Target, a cupin from Actinomycetota (possibly one domain of the protein): MQPFTAFTDLTNEMAIPTDGTLSRVLFRDERIRVVGFAFDVDQELTEHTAASAAVIQVVSGRLRLTLGGESIDLGPTGWVYMAPGLPHSVVAAEPTVMLLTMLPARTETA

Starting design, a 65-residue minibinder: SKEAREAQEAIEKKYEELKKKGLSPKEIFTKLMMFAIENIDNPEILEQFTDDSKNGKIKIYVYIQ

Predicted starting complex, target first:
Amino acid sequence: MQPFTAFTDLTNEMAIPTDGTLSRVLFRDERIRVVGFAFDVDQELTEHTAASAAVIQVVSGRLRLTLGGESIDLGPTGWVYMAPGLPHSVVAAEPTVMLLTMLPARTETA
Amino acid sequence: SKEAREAQEAIEKKYEELKKKGLSPKEIFTKLMMFAIENIDNPEILEQFTDDSKNGKIKIYVYIQ
Repeated sequence: MQPFTAFTDLTNEMAIPTDGTLSRVLFRDERIRVVGFAFDVDQELTEHTAASAAVIQVVSGRLRLTLGGESIDLGPTGWVYMAPGLPHSVVAAEPTVMLLTMLPARTETA
Repeated sequence: SKEAREAQEAIEKKYEELKKKGLSPKEIFTKLMMFAIENIDNPEILEQFTDDSKNGKIKIYVYIQ
């Protein structure tokens, strides 16, 4: 077991499918779940909520995000935090590799 | 592999359940994606979803690469 996980080029780990979307869990432990998505142009995740807080980053391409009713464009170098329960949607304005880091709820601690 | 086949079967079962709910194809797609990323923990497994609009279906491919 190695004490680290690394991807030196996420675009090499995520091939963008024609007319489709690909997802892959890149890393998971008790504290985080990291998911890679590859969207062809115009692919979308329609408005929904999730129980976990999450961070969205774009590795390549460009997304239109709706976050609590507000729209933004997100490209490489952009960063978005979403609180648990925030309604959101994602549309790929071009072929896009997106990184989603999920922060699952913790059990109670002292 | 057996794990990828089991994952594909679980996603296809979820798809059949979702089709009974009168959801739009895009809503079904979103829910399948969320189901997959929440229930598949093996980083060697990839889930690919393709619109097969000619047949009114979502094509689901789950595999190891």

The site had two adjoining parts. The binder's first strand paired, backbone to backbone, with the target stretch from D19 to S23. Its second helix laid T30, M33, M34 and I37 across a largely nonpolar target surface that included V35, F37, L45 and H48. At the margins, binder K26 formed a salt bridge with target E44, and binder D41 with target R28 and R33. All structures and outcomes here were computed, not measured in a lab.

## Variant 1: positions 27 and 29

E to F at position 27 and F to I at position 29, against the starting design: predicted worse. Binder F29 had rested on target T21, whereas the smaller I29 found no lasting partner. Position 27 only grazed target T46 in either form. Losing a contact at 29 with nothing in its place may have been the cost. Neither change was kept.

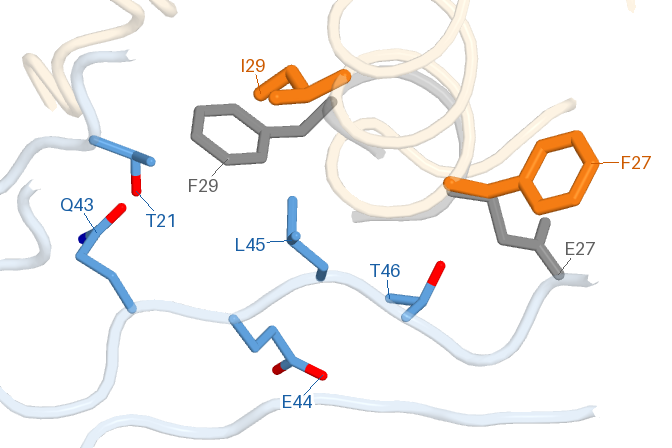
F to I at position 29 and E to F at position 27 near target T21, L45 and T46, with old side chains gray, new ones orange and target residues blue. Here and below, any dashes link polar atoms that lie close in one sampled model; the text follows the consensus of the predictions, so the two can differ.

## Variant 2: positions 43 and 48

Under P to A at position 43 and Q to H at position 48, predicted affinity moved downward. Binder P43's backbone hydrogen bond to target R24 and binder Q48's packing on target P17 gave way to glancing contacts. Binder D51 also lost its backbone pairing with target D19, suggesting a loosened strand. The starting design stayed.

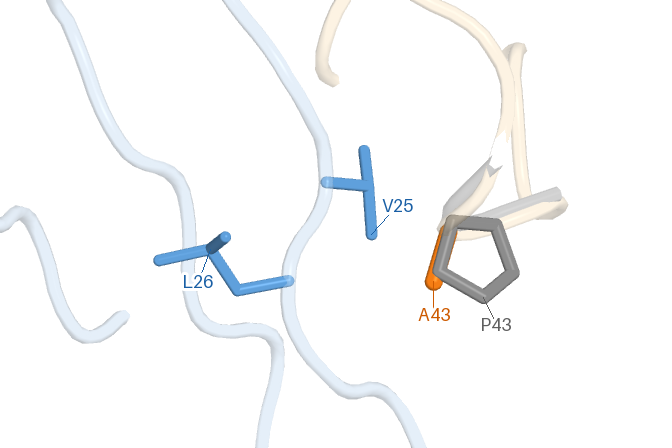
P to A at position 43, beside target V25 and L26.

## Variant 3: positions 40 and 41

When I to K at position 40 and D to L at position 41 were introduced, modelled binding declined sharply. Binder K40 reached target R28 and R33, but L41 held none of the aspartate's contacts with them. The binder shifted on the site, and its M33 came away from target T21 and L45. That wider disturbance may explain the size of the drop. Both changes were discarded.

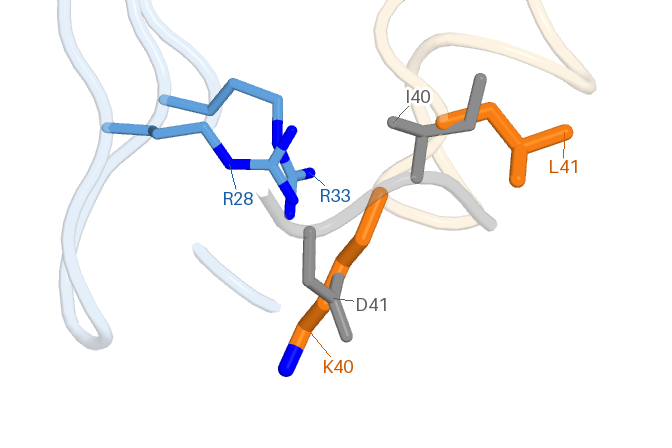
D to L at position 41 and I to K at position 40 near target R28 and R33, with the old binder laid onto the new pose.

## Variant 4: positions 41 and 50

With D to Y at position 41 and T to K at position 50, the complex was expected to form less readily. Binder Y41 still lay against target R28 but could form no salt bridge. Position 50 traded packing on target D19 for a hydrogen bond to the backbone of target T18, and binder I37 lost its backbone bond to target R33. No single loss could be blamed, and the pair was dropped.

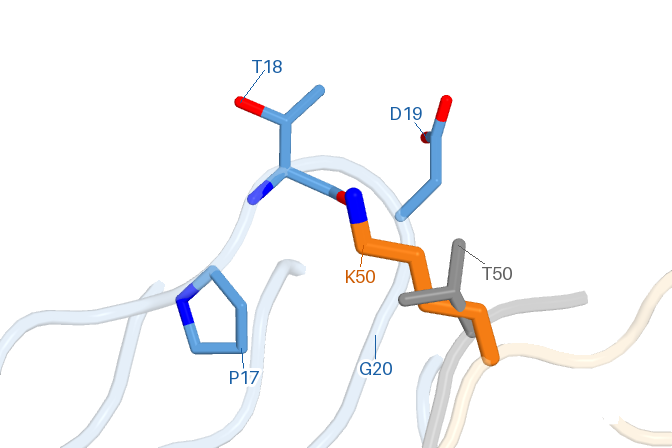
T to K at position 50, beside target P17, T18, D19 and G20.

## Variant 5: positions 46 and 47

Note on L to V at position 46 and E to V at position 47: predicted affinity improved. Binder V46 still sat on target L22 and R24, and V47 kept the backbone pairing with target S23 while giving up the side-chain hydrogen bond. Binder F29 gained contact with target L45, and binder M33 with target L22. Valine favors strand geometry, which perhaps helped seat the binder. This became the best design so far.

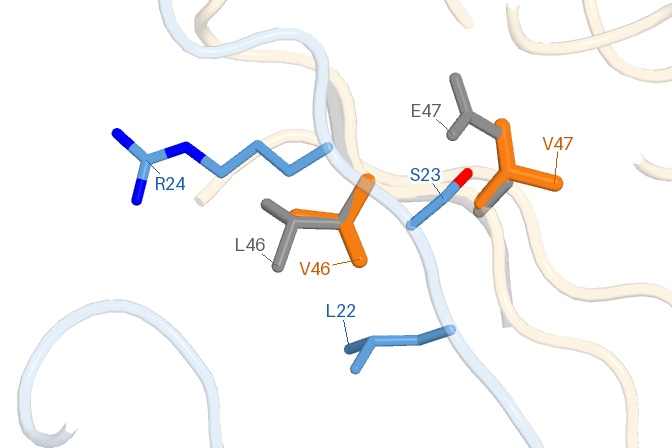
L to V at position 46 and E to V at position 47, along target L22, S23 and R24.

## Variant 6: positions 34 and 47

M to N at position 34 and V to L at position 47, against the best design so far: predicted much worse. Binder M34 had covered target L45 and H48, while the short, polar N34 offered only a hydrogen bond to H48. Binder L47 preserved the pairing with target S23, so lost nonpolar packing at 34 seemed the likelier cause. Neither change was kept.

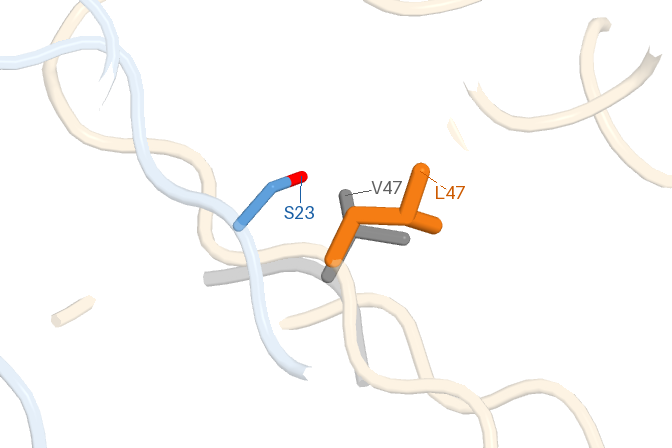
V to L at position 47, opposite target S23.

## Variant 7: positions 27 and 65

Under E to K at position 27 and Q to H at position 65, computed affinity moved upward. Binder Q65 had hydrogen-bonded to the backbone of target E13. The histidine lay against target E13 and R24 and hydrogen-bonded to R24, while position 27 still only brushed target T46. The broader terminal contact may have helped, though the charge reversal at 27 could also have contributed. Both changes were carried forward.

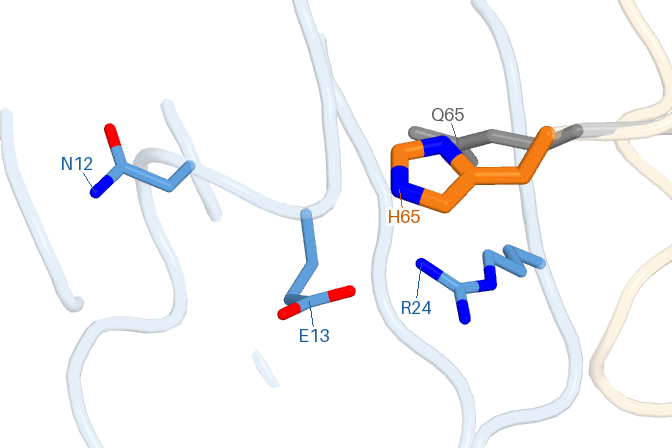
Q to H at position 65, near target N12, E13 and R24.

## Variant 8: positions 37 and 41

When I to W at position 37 and D to K at position 41 were introduced, predicted binding declined steeply. Binder W37 reached further, to target L100 and M102, but lost the backbone bond to target R33. Binder K41 put a positive charge beside target R28 in place of the salt bridges. Repulsion and added bulk were both plausible causes, and the variant was set aside.

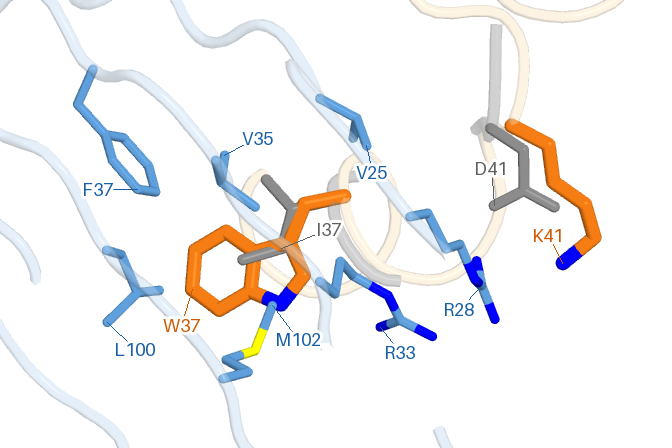
I to W at position 37 and D to K at position 41, among target R28, R33, V35, F37, L100 and M102.

## Variant 9: positions 49 and 65

With F to L at position 49 and H to R at position 65, the complex was expected to form about as readily. Position 49 paired with target T21 through its backbone either way. Binder R65 gained a salt bridge with target E13 but sat close to the like charge of target R24, so the effects may have cancelled. The best design so far stood.

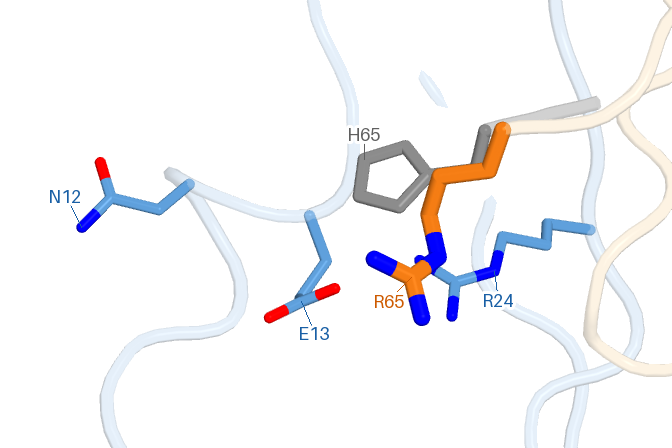
H to R at position 65, near target N12, E13 and R24.

## Variant 10: positions 29 and 49

Note on F to K at position 29 and F to L at position 49: modelled affinity improved. Position 29 exchanged packing on target T21 and L45 for a hydrogen bond to target Q43, which binder D51 now bonded as well. Binder L49 kept its backbone pairing. The new polar contacts were a plausible source of the gain, although neither change was tested alone. This became the best design so far.

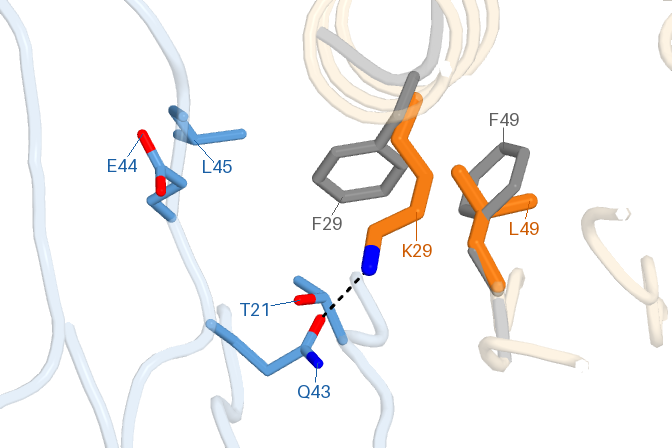
F to L at position 49 and F to K at position 29, near target T21, Q43, E44 and L45.

## Variant 11: positions 41 and 50

D to E at position 41 and T to I at position 50, against the best design so far: predicted roughly equivalent. Binder E41 retained the salt bridge to target R28 but not to R33, and position 50 moved its packing from target D19 to P17. Both positions apparently had some latitude. The changes were not adopted.

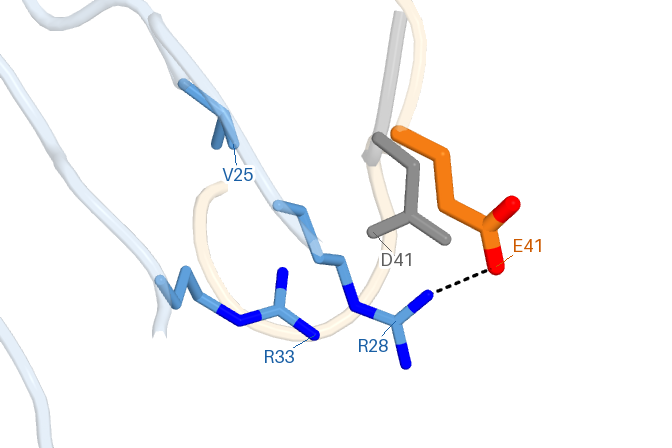
D to E at position 41, beside target V25, R28 and R33.

## Variant 12: positions 33 and 45

Under M to I at position 33 and I to Q at position 45, predicted affinity fell. The flexible binder M33 had spanned target T21, L22, S23, F37 and L45, and the shorter, branched isoleucine no longer reached L22 or S23. Position 45 hardly met the target in either form, which pointed to lost reach at 33 without proving it. The pair was dropped.

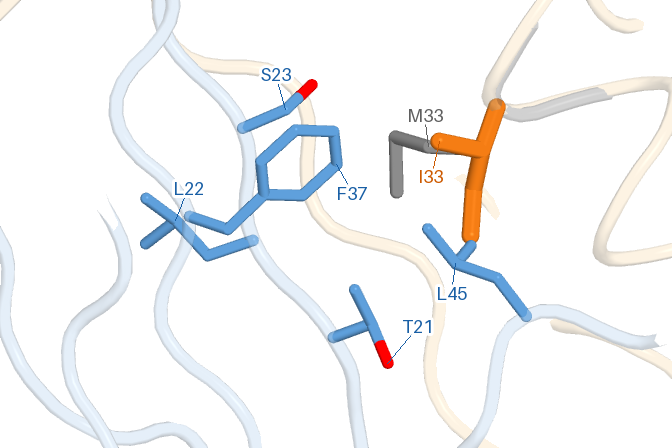
M to I at position 33, among target T21, L22, S23, F37 and L45.

## Variant 13: positions 37 and 50

When I to V at position 37 and T to Y at position 50 were introduced, computed binding held about steady. Binder V37 kept the isoleucine's contacts with target R33, V35 and F37. Binder Y50 spread over target P17, D19 and G20, but neighboring D51 lost its backbone pairing with target D19, possibly offsetting that gain. Neither change was carried forward.

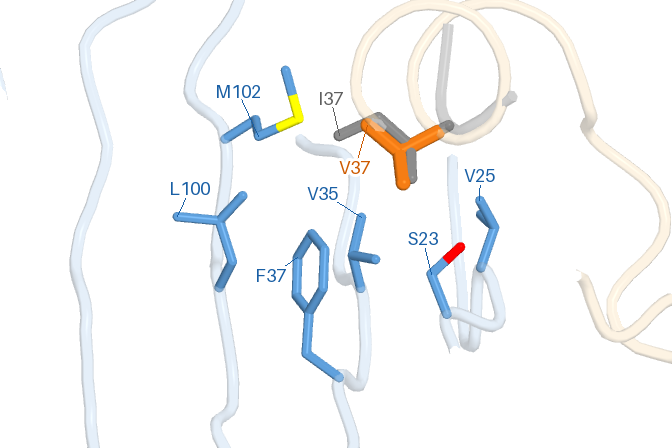
I to V at position 37, facing target V25, V35 and F37.

## Variant 14: positions 26 and 46

With K to N at position 26 and V to L at position 46, the complex was predicted to form about as readily as before. Binder N26 replaced the salt bridge to target E44 with a hydrogen bond, apparently an adequate substitute. Binder L46 stayed on target L22 but left R24. The best design so far was unchanged.

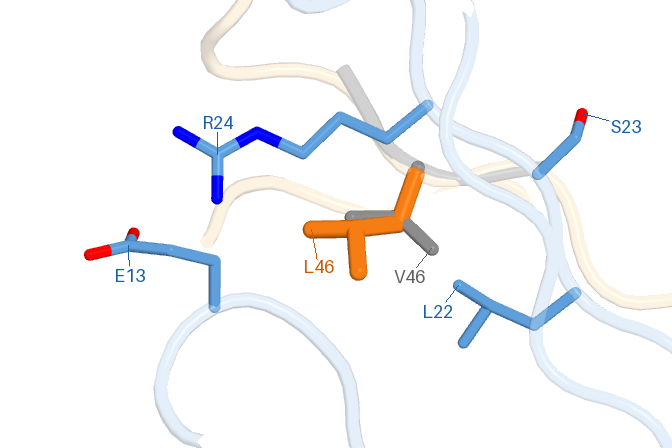
V to L at position 46, near target L22, S23 and R24.

## Variant 15: positions 37 and 63

Note on I to H at position 37 and Y to R at position 63: predicted affinity weakened. Binder H37 kept target V35 and reached M102, but lost target F37. Position 63 only skimmed target L22 before and after. A polar ring probably suited this hydrophobic patch less well than an aliphatic side chain. The variant was discarded.

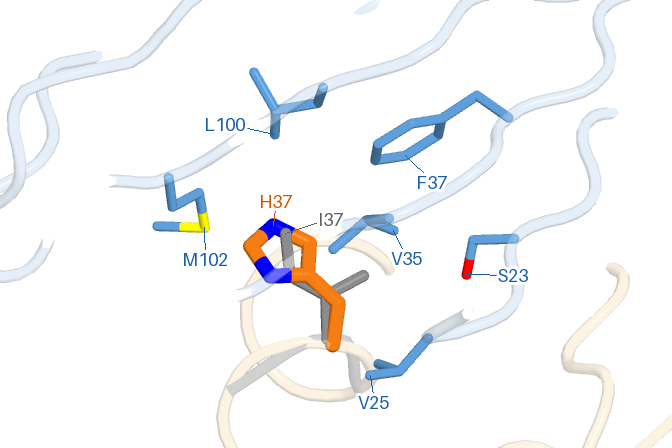
I to H at position 37, facing target V35, F37 and M102.

## Variant 16: positions 38 and 47

E to Y at position 38 and V to T at position 47, against the best design so far: computed to be about equal. Binder Y38 added packing on target M102 without evident benefit. Binder T47, branched like valine, maintained the backbone pairing with target S23. Neither change was adopted.

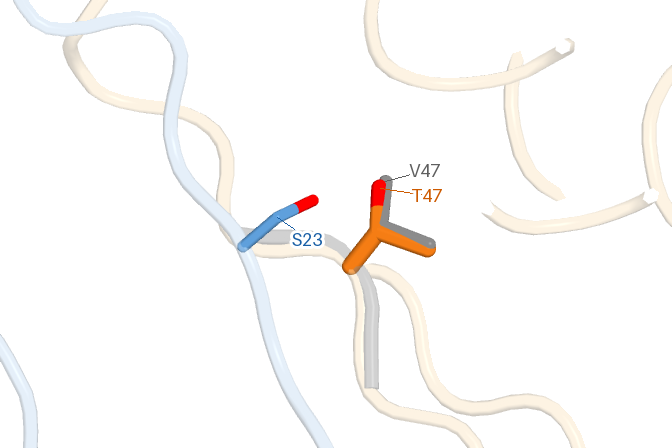
V to T at position 47, opposite target S23.

## Variant 17: positions 34 and 48

Under M to W at position 34 and Q to W at position 48, modelled affinity moved downward. Binder W34 reached target L100 and M102 but left L45, and binder W48 swapped target L22 for T18. Binder T30 also lost target H48, and binder D51 its bond to target Q43. The large rings may have displaced better-fitting contacts. Both were dropped.

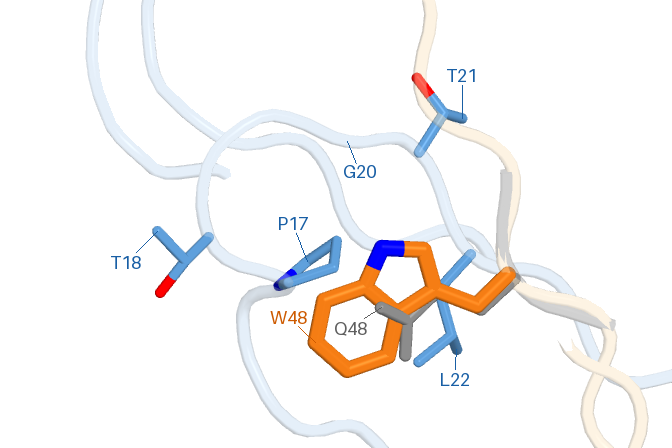
Q to W at position 48, near target P17, T18 and L22.

## Variant 18: positions 41 and 47

When D to I at position 41 and V to R at position 47 were introduced, predicted binding stayed roughly level. Binder I41 touched target R28 without any salt bridge. Binder R47 kept its pairing with target S23 and added packing and a hydrogen bond there. Either these compensated, or the salt bridges were dispensable. The changes were not kept.

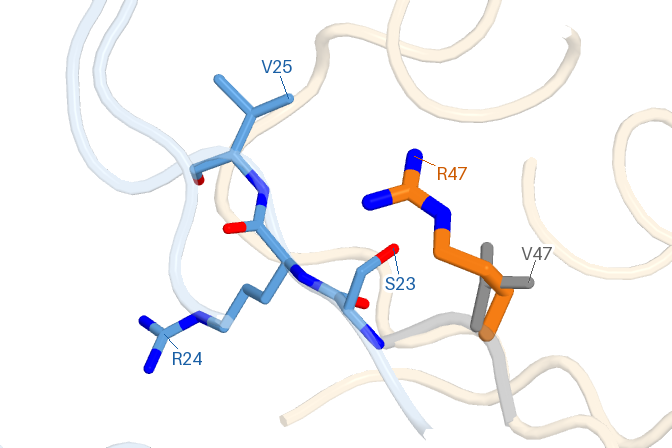
V to R at position 47, along target S23, R24 and V25.

## Final design

The best design overall was variant 10: SKEAREAQEAIEKKYEELKKKGLSPKKIKTKLMMFAIENIDNPEIVVQLTDDSKNGKIKIYVYIH

It was predicted to be far better than the start, with a confidently modelled interface. It carried K27, K29, V46, V47, L49 and H65, accumulated in variants 5, 7 and 10.

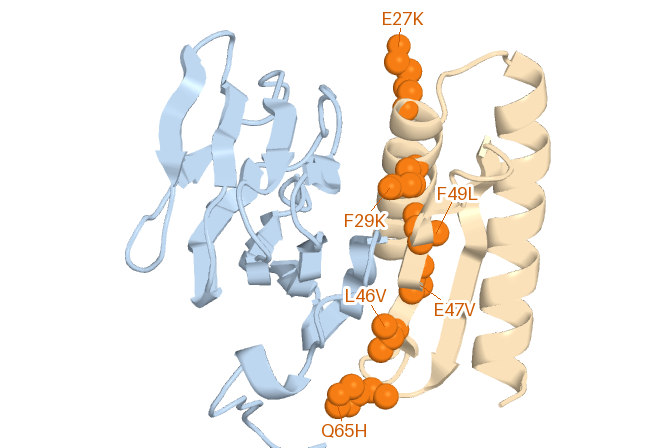
The whole final complex, with the target pale blue, the binder pale orange and side chains that differ from the start as orange spheres.

## What this target wants

Changes came in pairs, so preferences at single positions remain inferences. The predictions favored a helix fitted closely to the target's nonpolar surface: flexible methionines at binder positions 33 and 34, and isoleucine or valine at 37 against target V35 and F37. Binder T30, never varied, hydrogen-bonded to target T46.

They also favored a strand paired with target S23, T21 and D19 through the backbone of binder positions 47, 49 and 51. Side chains at 47, 49 and 50 had some freedom, while 46 held an aliphatic residue against target L22. Around the rim, the favored binder residues were lysine or asparagine at 26 for target E44, lysine at 29 for target Q43, and histidine or arginine at 65 for target E13 and R24. An acid at 41 suited target R28, though isoleucine was tolerated alongside binder R47.

The predictions argued against shorter side chains at 33 and 34, polar or bulky aromatic ones at 34 and 37, a positive charge at 41, and replacing binder P43 or Q48. Reaching toward target L100 and M102 brought no predicted gain.